Side-chain requirements for a nanobody against a Paenibacillus GNAT family protein

The site on this Paenibacillus GNAT family protein poses a mixed chemical problem. Its largely helical surface sets aromatic rings and leucines among histidines, threonines and lysines, so a binder must cover nonpolar atoms while accommodating their polar neighbours. All structures and binding changes described here are computed predictions, not laboratory measurements.

Target: MIQAKGRGYGTTTLKLLVHWAFNHKDTHRLWLDVKDYNVRAQHIYEAPGFKLEGTLRDCIRTEGGFESMTIMSMLREEYKGNDSM

Starting nanobody: QVQLQESGGGLVQAGGSLRLSCTTSGLTSNDYILSWFRQAPGEEREFVGAILRSDGRSDYADSVKGRFTISRDNAKNTFYLQMNSLKTEDTAVYYCAARKIRAGFSLDEIDYWGQGTQVTVSS

Predicted structure:
Amino acid sequence: MIQAKGRGYGTTTLKLLVHWAFNHKDTHRLWLDVKDYNVRAQHIYEAPGFKLEGTLRDCIRTEGGFESMTIMSMLREEYKGNDSM
Amino acid sequence: QVQLQESGGGLVQAGGSLRLSCTTSGLTSNDYILSWFRQAPGEEREFVGAILRSDGRSDYADSVKGRFTISRDNAKNTFYLQMNSLKTEDTAVYYCAARKIRAGFSLDEIDYWGQGTQVTVSS
Repeated sequence: MIQAKGRGYGTTTLKLLVHWAFNHKDTHRLWLDVKDYNVRAQHIYEAPGFKLEGTLRDCIRTEGGFESMTIMSMLREEYKGNDSM
Repeated sequence: QVQLQESGGGLVQAGGSLRLSCTTSGLTSNDYILSWFRQAPGEEREFVGAILRSDGRSDYADSVKGRFTISRDNAKNTFYLQMNSLKTEDTAVYYCAARKIRAGFSLDEIDYWGQGTQVTVSS
């Protein structure tokens, strides 16, 4: 896997994705799932305003056991002022 | 079948300009993030910038902001990287890439890569 260098890639693509969802679609709610152990990704999602909704416990079977998924979301009314970008 | 092909690479003096093109085929909607990456020998592949195919909104890595601009021409199925004020550290193989926008987000996910084009900036 090729690692992206610096802090630009994840935050840039997230900004573009959020912009796309709320400015070019009739979207009320944008949501995503993320492995519960992936704290870095969860922190990146919190910065633009995604909020925790819950965790799907042991929803993925793996060879080493089970993994959980955290669900995060953003509502249209929480998306303010990003058009100035 | 989605395919990406870069062109426009070459040798250029520091301070000069160069425009790269990425011709796309097989993109069935405007719901893509189109990106440029670069990789110098022995280095990790580095993000340069991205553009929404739908409306042309773009953003850039800090190292190139103000010098590089991404644009697209959907009628020609092509997007571009305009590189100005080139520096020797911009020397790299440049790759175009595409990601279909869908539910779920991965920081590392790219669906399609081009084959790369060499840009060499001489002092």

Initially, the nanobody's CDR1 and CDR2 loops face target L16, H19, W20 and H24, while CDR3 reaches from target Y9 to W20. Framework residues F37 and F47 also meet target Y9. Below, target residues are labelled as such, and all others belong to the binder. Each mutant is made from the running best and compared with it, and mutations carry forward only where stated.

(1) I51L/L52M alters CDR2, where I51 grazes target L16 and L52 rests against target L16, H19 and W20. Swapped into the running best, the pair does not appreciably alter predicted binding. M52 keeps target L16 and W20 but leaves H19, and binder D31 loses its polar contacts. Flexible, nonpolar methionine seems an adequate substitute for leucine.

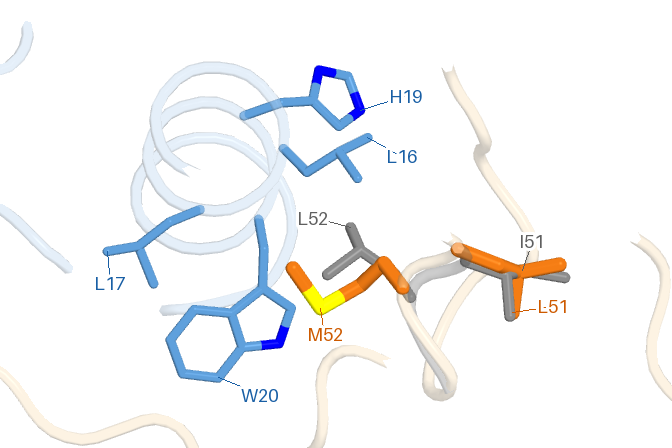
L52M and I51L near target L16, H19 and W20, with old side chains gray, new ones orange and target residues blue. Here and below, any dashes link polar atoms that lie close in one sampled model; the discussion ignores those that don't recur across predictions.

(2) L52N/D55Y replaces the same leucine and an aspartate hydrogen-bonded to target H19 and H24. The mutant's predicted affinity decreases. No reliable pose emerges, so lost nonpolar cover and lost hydrogen bonds are only possible causes.

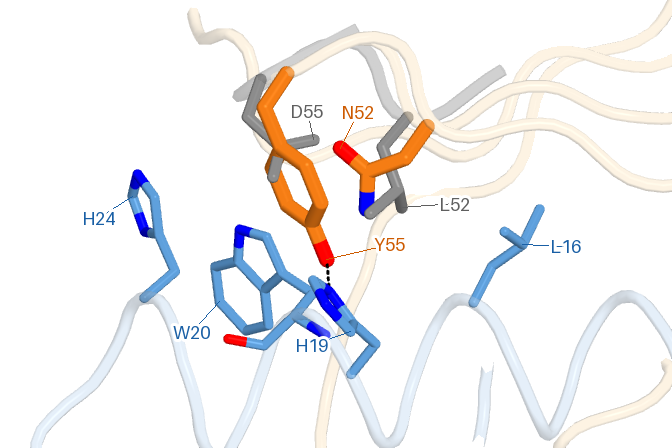
D55Y and L52N near target L16, H19, W20 and H24.

(3) R57K/D108N changes a CDR2 arginine lying on target L16 and H19 and a CDR3 aspartate skimming target Y9. This sequence is modelled to bind about as tightly as before. K57 keeps both partners, suggesting that either long side chain serves, and N108 settles against target Y9 without evident benefit.

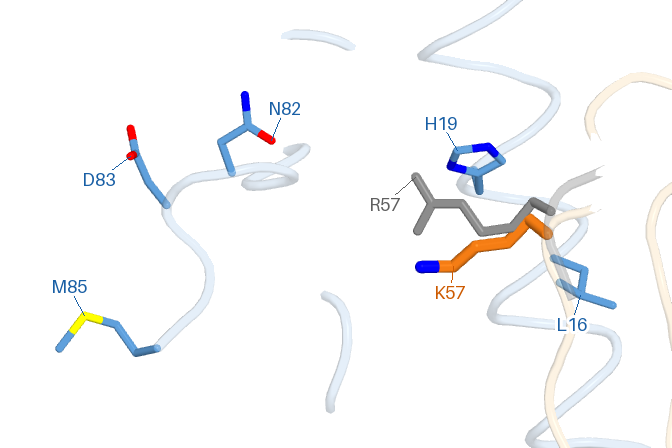
R57K near target L16, H19 and D83.

(4) S54I/E109D changes a CDR2 serine at the edge of target W20 and H24 and a CDR3 glutamate whose backbone hydrogen-bonds to target Y9. In the model, the pair seems favorable to binding, and both mutations carry forward. I54 lies against target H24, D109 keeps the backbone bond, and I33 gains target T13. Covering the histidine ring plausibly helps, although neither mutation is tested alone.

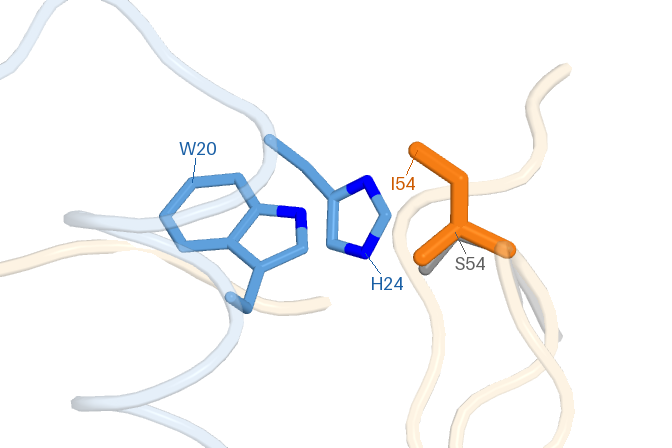
S54I near target W20 and H24.

(5) F105W/I110V alters CDR3, where F105 now lacks a stable contact and I110 touches target Y9. Should these mutations be made, recognition is expected to improve, and both join the running best. W105 spans target T13, L17 and L32, V110 stays on target Y9, and D108 gains a salt bridge to target R40. The larger indole probably reaches surface that a phenyl ring cannot.

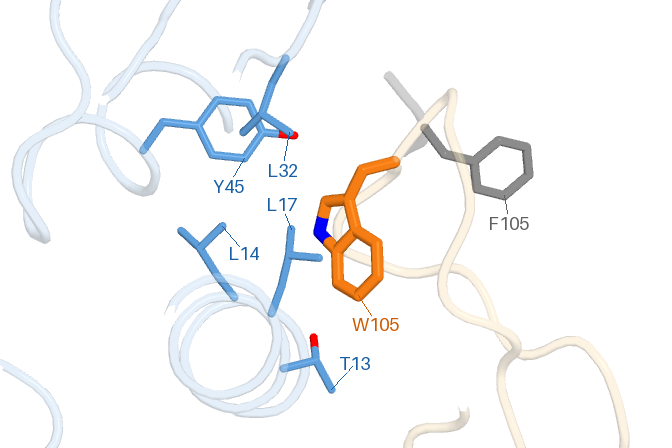
F105W near target T13, L17 and L32.

(6) A50F/D59G replaces a CDR2 alanine just within reach of target T12 and L16 and an aspartate paired with target K15. Against the running best, its computed binding is judged far worse. The pose is uncertain. Phenylalanine may crowd the helix, and glycine cannot form the salt bridge.

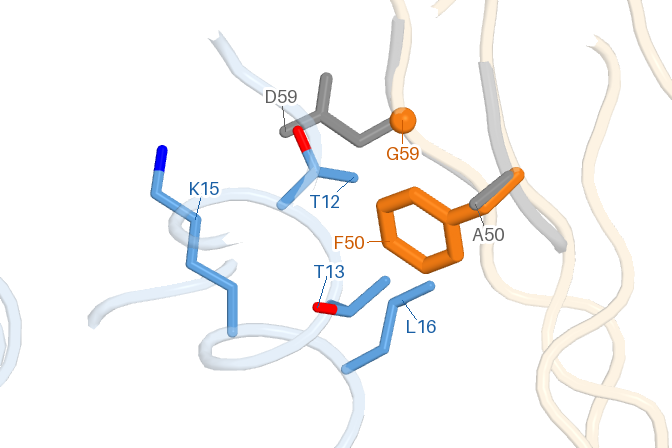
A50F and D59G, laid onto the earlier design's pose, near target T12, K15 and L16.

(7) L107I/D108E changes a CDR3 leucine nestled among target G10, A41, I44 and Y45, and the aspartate paired with target R40. Introduced into the running best, the change impairs predicted binding. I107 retains only target Y45, and E108 loses the salt bridge. Both mutations conserve chemical class, so branching or chain length probably matters here.

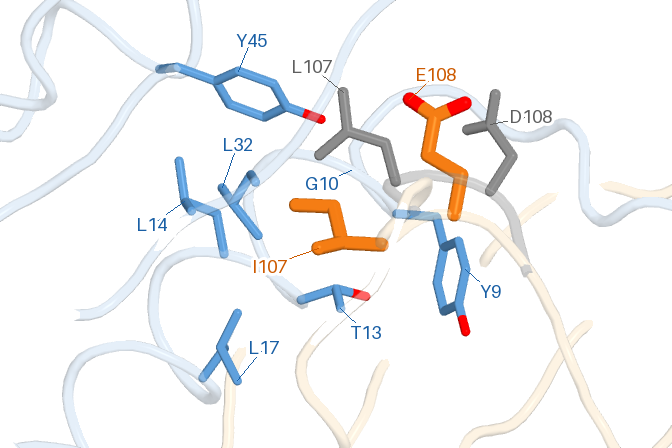
L107I and D108E near target Y9, G10 and Y45, with the old binder laid onto the new pose.

(8) I33L/D55M alters a CDR1 isoleucine on target T13 and L16 and the aspartate bonded to target H19 and H24. Predicted affinity falls sharply. L33 keeps its partners, while M55 touches target H19, N23 and H24 without hydrogen bonds. Binder W105 and L107 both lose some packing, suggesting that the new shapes disturb the wider fit.

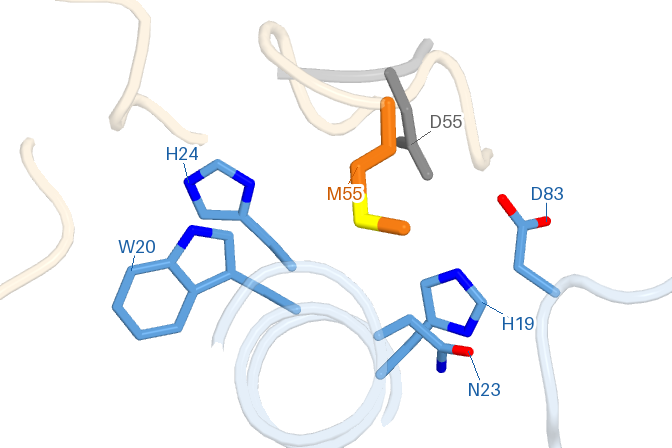
D55M near target H19, N23 and H24.

(9) I101Q/L107D replaces a CDR3 isoleucine on target W20 and the leucine among target G10, A41, I44 and Y45. This sequence is predicted to bind far more loosely. Q101 still meets target W20, but D107 makes only glancing contacts and D108 loses its salt bridge. A carboxylate is costly to strip of water and probably suits this nonpolar patch poorly.

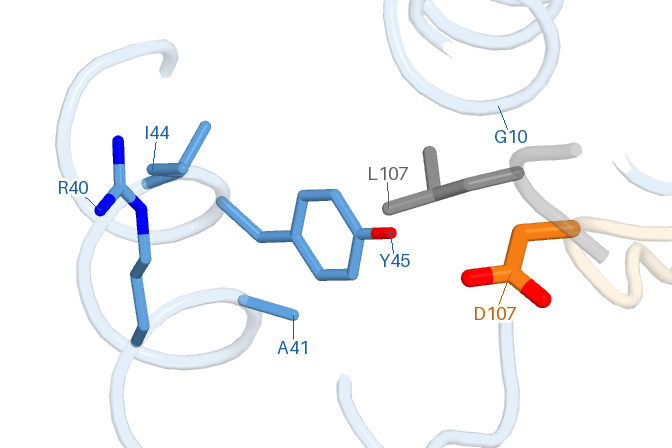
L107D near target G10, A41, I44 and Y45.

(10) D55S/R57T changes the aspartate bonded to target H19 and H24, and an arginine that covers target L16 and H19 and now pairs with target D83. The change seems inconsequential for modelled binding. S55 touches target H24, while T57 hydrogen-bonds to target H19 and touches target M85. The original polar contacts appear replaceable, perhaps because the new ones compensate.

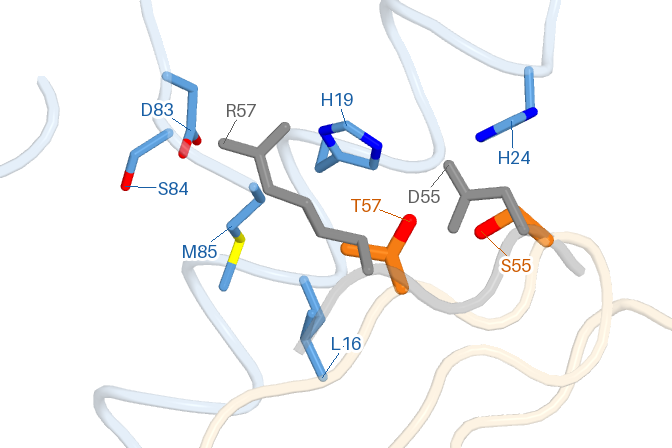
R57T and D55S near target H19, H24, D83 and M85.

(11) D31G/R57S/R99T alters all three loops. D31 hydrogen-bonds to target W20 and pairs with target K25, R57 meets target L16, H19 and D83, and R99 brushes target Y9 and T13. Should all three mutations be made, recognition is expected to deteriorate greatly. S57 and T99 hydrogen-bond to target H19 and Y9, respectively, but G31 scarcely reaches target W20. Losing the D31 contacts is one plausible cause.

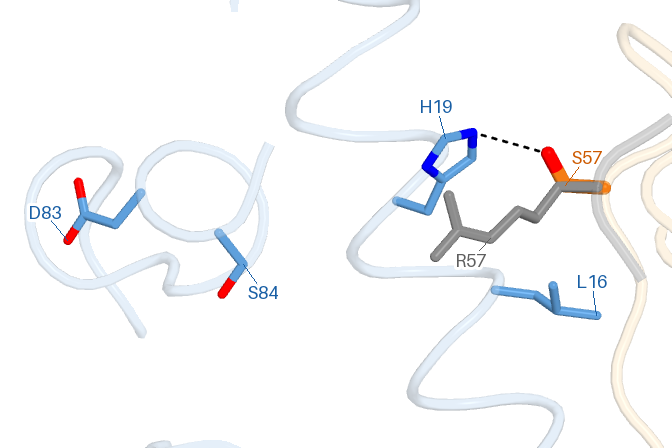
R57S near target L16, H19 and D83.

(12) D31T/W105F/D109T changes the same CDR1 aspartate, the tryptophan on target T13, L17 and L32, and the residue whose backbone holds target Y9. Compared with the running best, predicted binding is far worse. T109 preserves the backbone bond, but T31 touches target W20 without polar bonds and F105 keeps only target L17. Either loss could contribute.

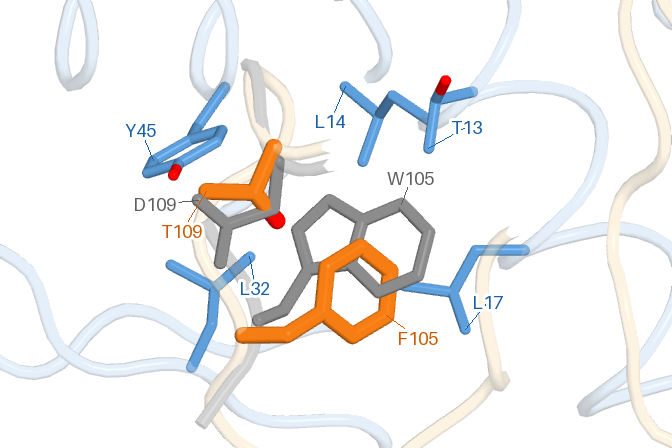
W105F and D109T, with target T13, L17 and L32.

(13) L52F/I101L replaces two aliphatic residues that rest on target W20. Swapped into the running best, the pair severely impairs predicted binding. F52 reaches target L16, H19, W20 and H24, and L101 meets target L17 and W20. These broader contacts do not explain the result.

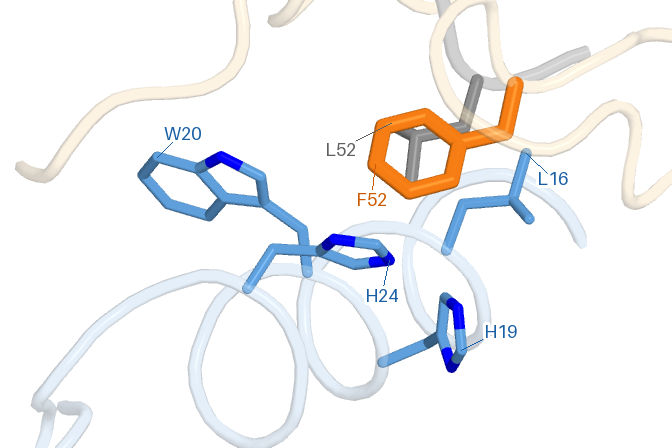
L52F near target L16, H19, W20 and H24.

(14) A50Q/D109M changes the alanine close to target T12 and L16 and the aspartate whose backbone bonds to target Y9. Computed affinity decreases steeply. M109 keeps that bond, while Q50 touches target Y9 and L16 and hydrogen-bonds to target T13. However, I33 loses target T13, and L107 leaves target A41 and I44. Bulk at position 50 may displace established packing.

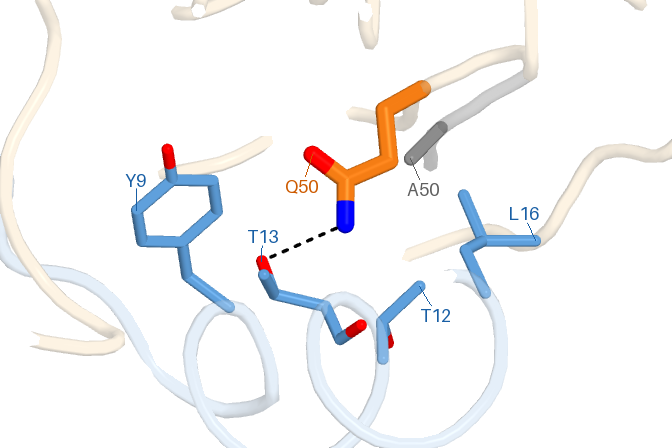
A50Q near target Y9, T12, T13 and L16.

(15) I101E/L107F replaces the isoleucine on target W20 and the leucine contacting target G10, A41, I44 and Y45. The sequence is modelled to bind much more loosely. E101 lies against target L17 and W20, F107 meets target L14 and Y45, and the D108 salt bridge disappears. Charge beside nonpolar side chains and an ill-fitting ring are both possible penalties.

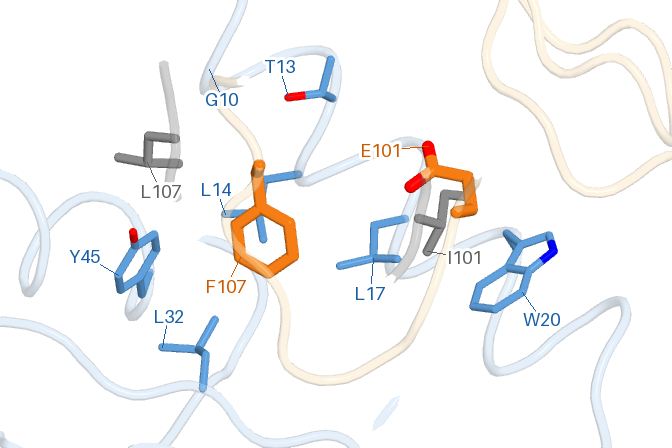
L107F and I101E near target L14, L17, W20 and Y45.

(16) I54S/R99Q/W105F changes the isoleucine on target H24, the arginine skirting target Y9 and T13, and the tryptophan on target T13, L17 and L32. The combination seems strongly unfavorable to predicted binding. The pose shifts: Q99 hydrogen-bonds to target Y9, but S54 and D55 lose target H24, and F105 holds only target L17. This is consistent with a need for the larger side chains at 54 and 105, without isolating either.

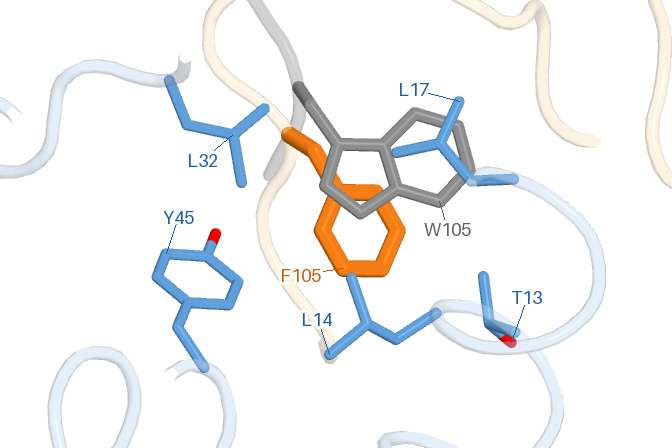
W105F near target T13, L17 and L32.

(17) L52Y/D109A alters the leucine on target W20 and the residue bonded through its backbone to target Y9. With these mutations, recognition is expected to deteriorate markedly. The complex cannot be placed reliably. As with F52, an aromatic ring may be too bulky here, although A109 could also contribute.

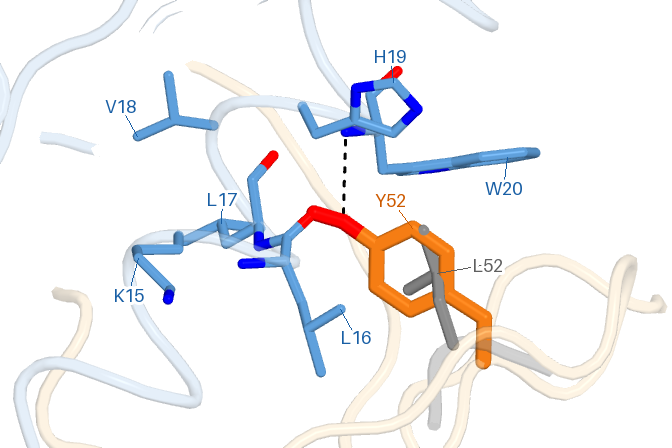
L52Y near target L16, H19 and W20.

(18) I54E/I101R replaces the isoleucines on target H24 and W20, respectively. Against the running best, its computed binding is judged far worse. No dependable pose is available, but charged groups plausibly cover these rings less well than hydrocarbon does.

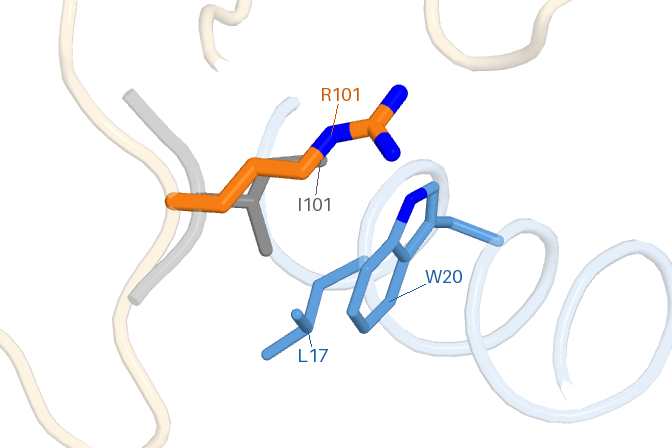
I101R, laid onto the earlier design's pose, near target L17 and W20.

(19) R57L/K100Q/S106N changes the arginine on target L16, H19 and D83, along with two CDR3 residues lacking persistent contacts. Placed in the running best, the combination boosts predicted binding and carries forward. L57 covers target L16 and H19 without the salt bridge, while Q100 and N106 remain unengaged. Leucine may supply the packing without the cost of desolvating a charge, though indirect effects from CDR3 remain possible.

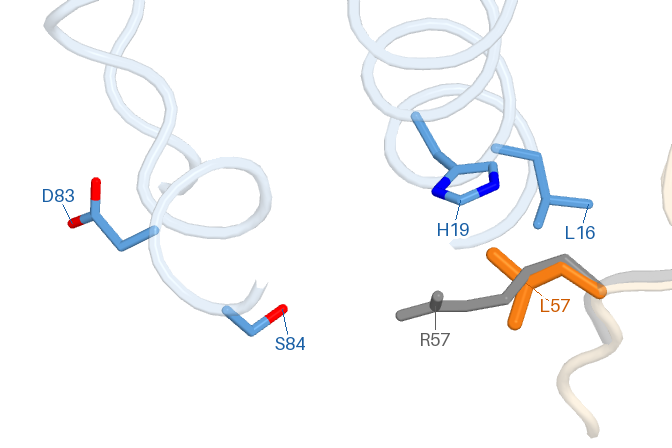
R57L near target L16, H19 and D83.

The overall best design carries S54I/R57L/K100Q/F105W/S106N/E109D/I110V. It is predicted to bind far better than the starting nanobody, and its interface is modelled with confidence.

Final nanobody: QVQLQESGGGLVQAGGSLRLSCTTSGLTSNDYILSWFRQAPGEEREFVGAILRIDGLSDYADSVKGRFTISRDNAKNTFYLQMNSLKTEDTAVYYCAARQIRAGWNLDDVDYWGQGTQVTVSS

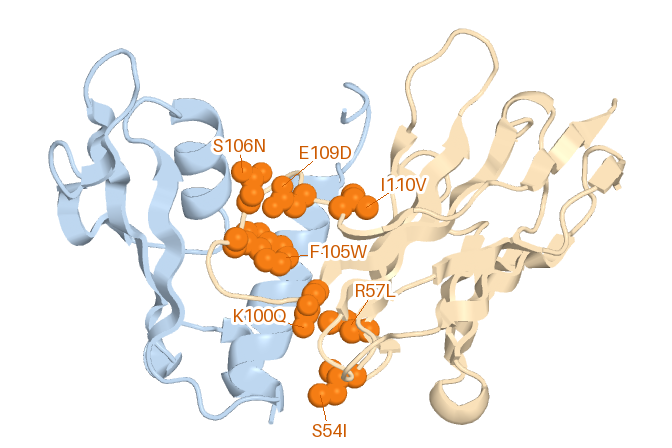
The final complex, with the target pale blue, the binder pale orange and side chains that differ from the start as orange spheres.

The predictions favor closely fitted nonpolar side chains across this site, although every preference is inferred from mutations made in combination. In CDR3, they favor tryptophan at 105 over target T13, L17 and L32, leucine at 107 among target G10, A41, I44 and Y45, and isoleucine at 101 on target W20. In CDR2, they favor leucine or methionine at 52 on target W20, isoleucine at 54 on target H24, and leucine at 57 on target L16 and H19. In CDR1, I33 covers target T13 and L16, while F37, F47, V110 and the backbone of residue 109 surround target Y9.

Around this packing, the predictions favor keeping aspartates at 31 and 59 opposite target K25 and K15, and a small polar residue at 55. They disfavor designs with bulk at 50, aromatic rings at 52, polar or charged groups at 54, 101 or 107, or even a reshaped nonpolar side chain at 101 or 107. Added contacts alone do not bring better predicted binding, particularly when W105 or L107 loses packing in exchange.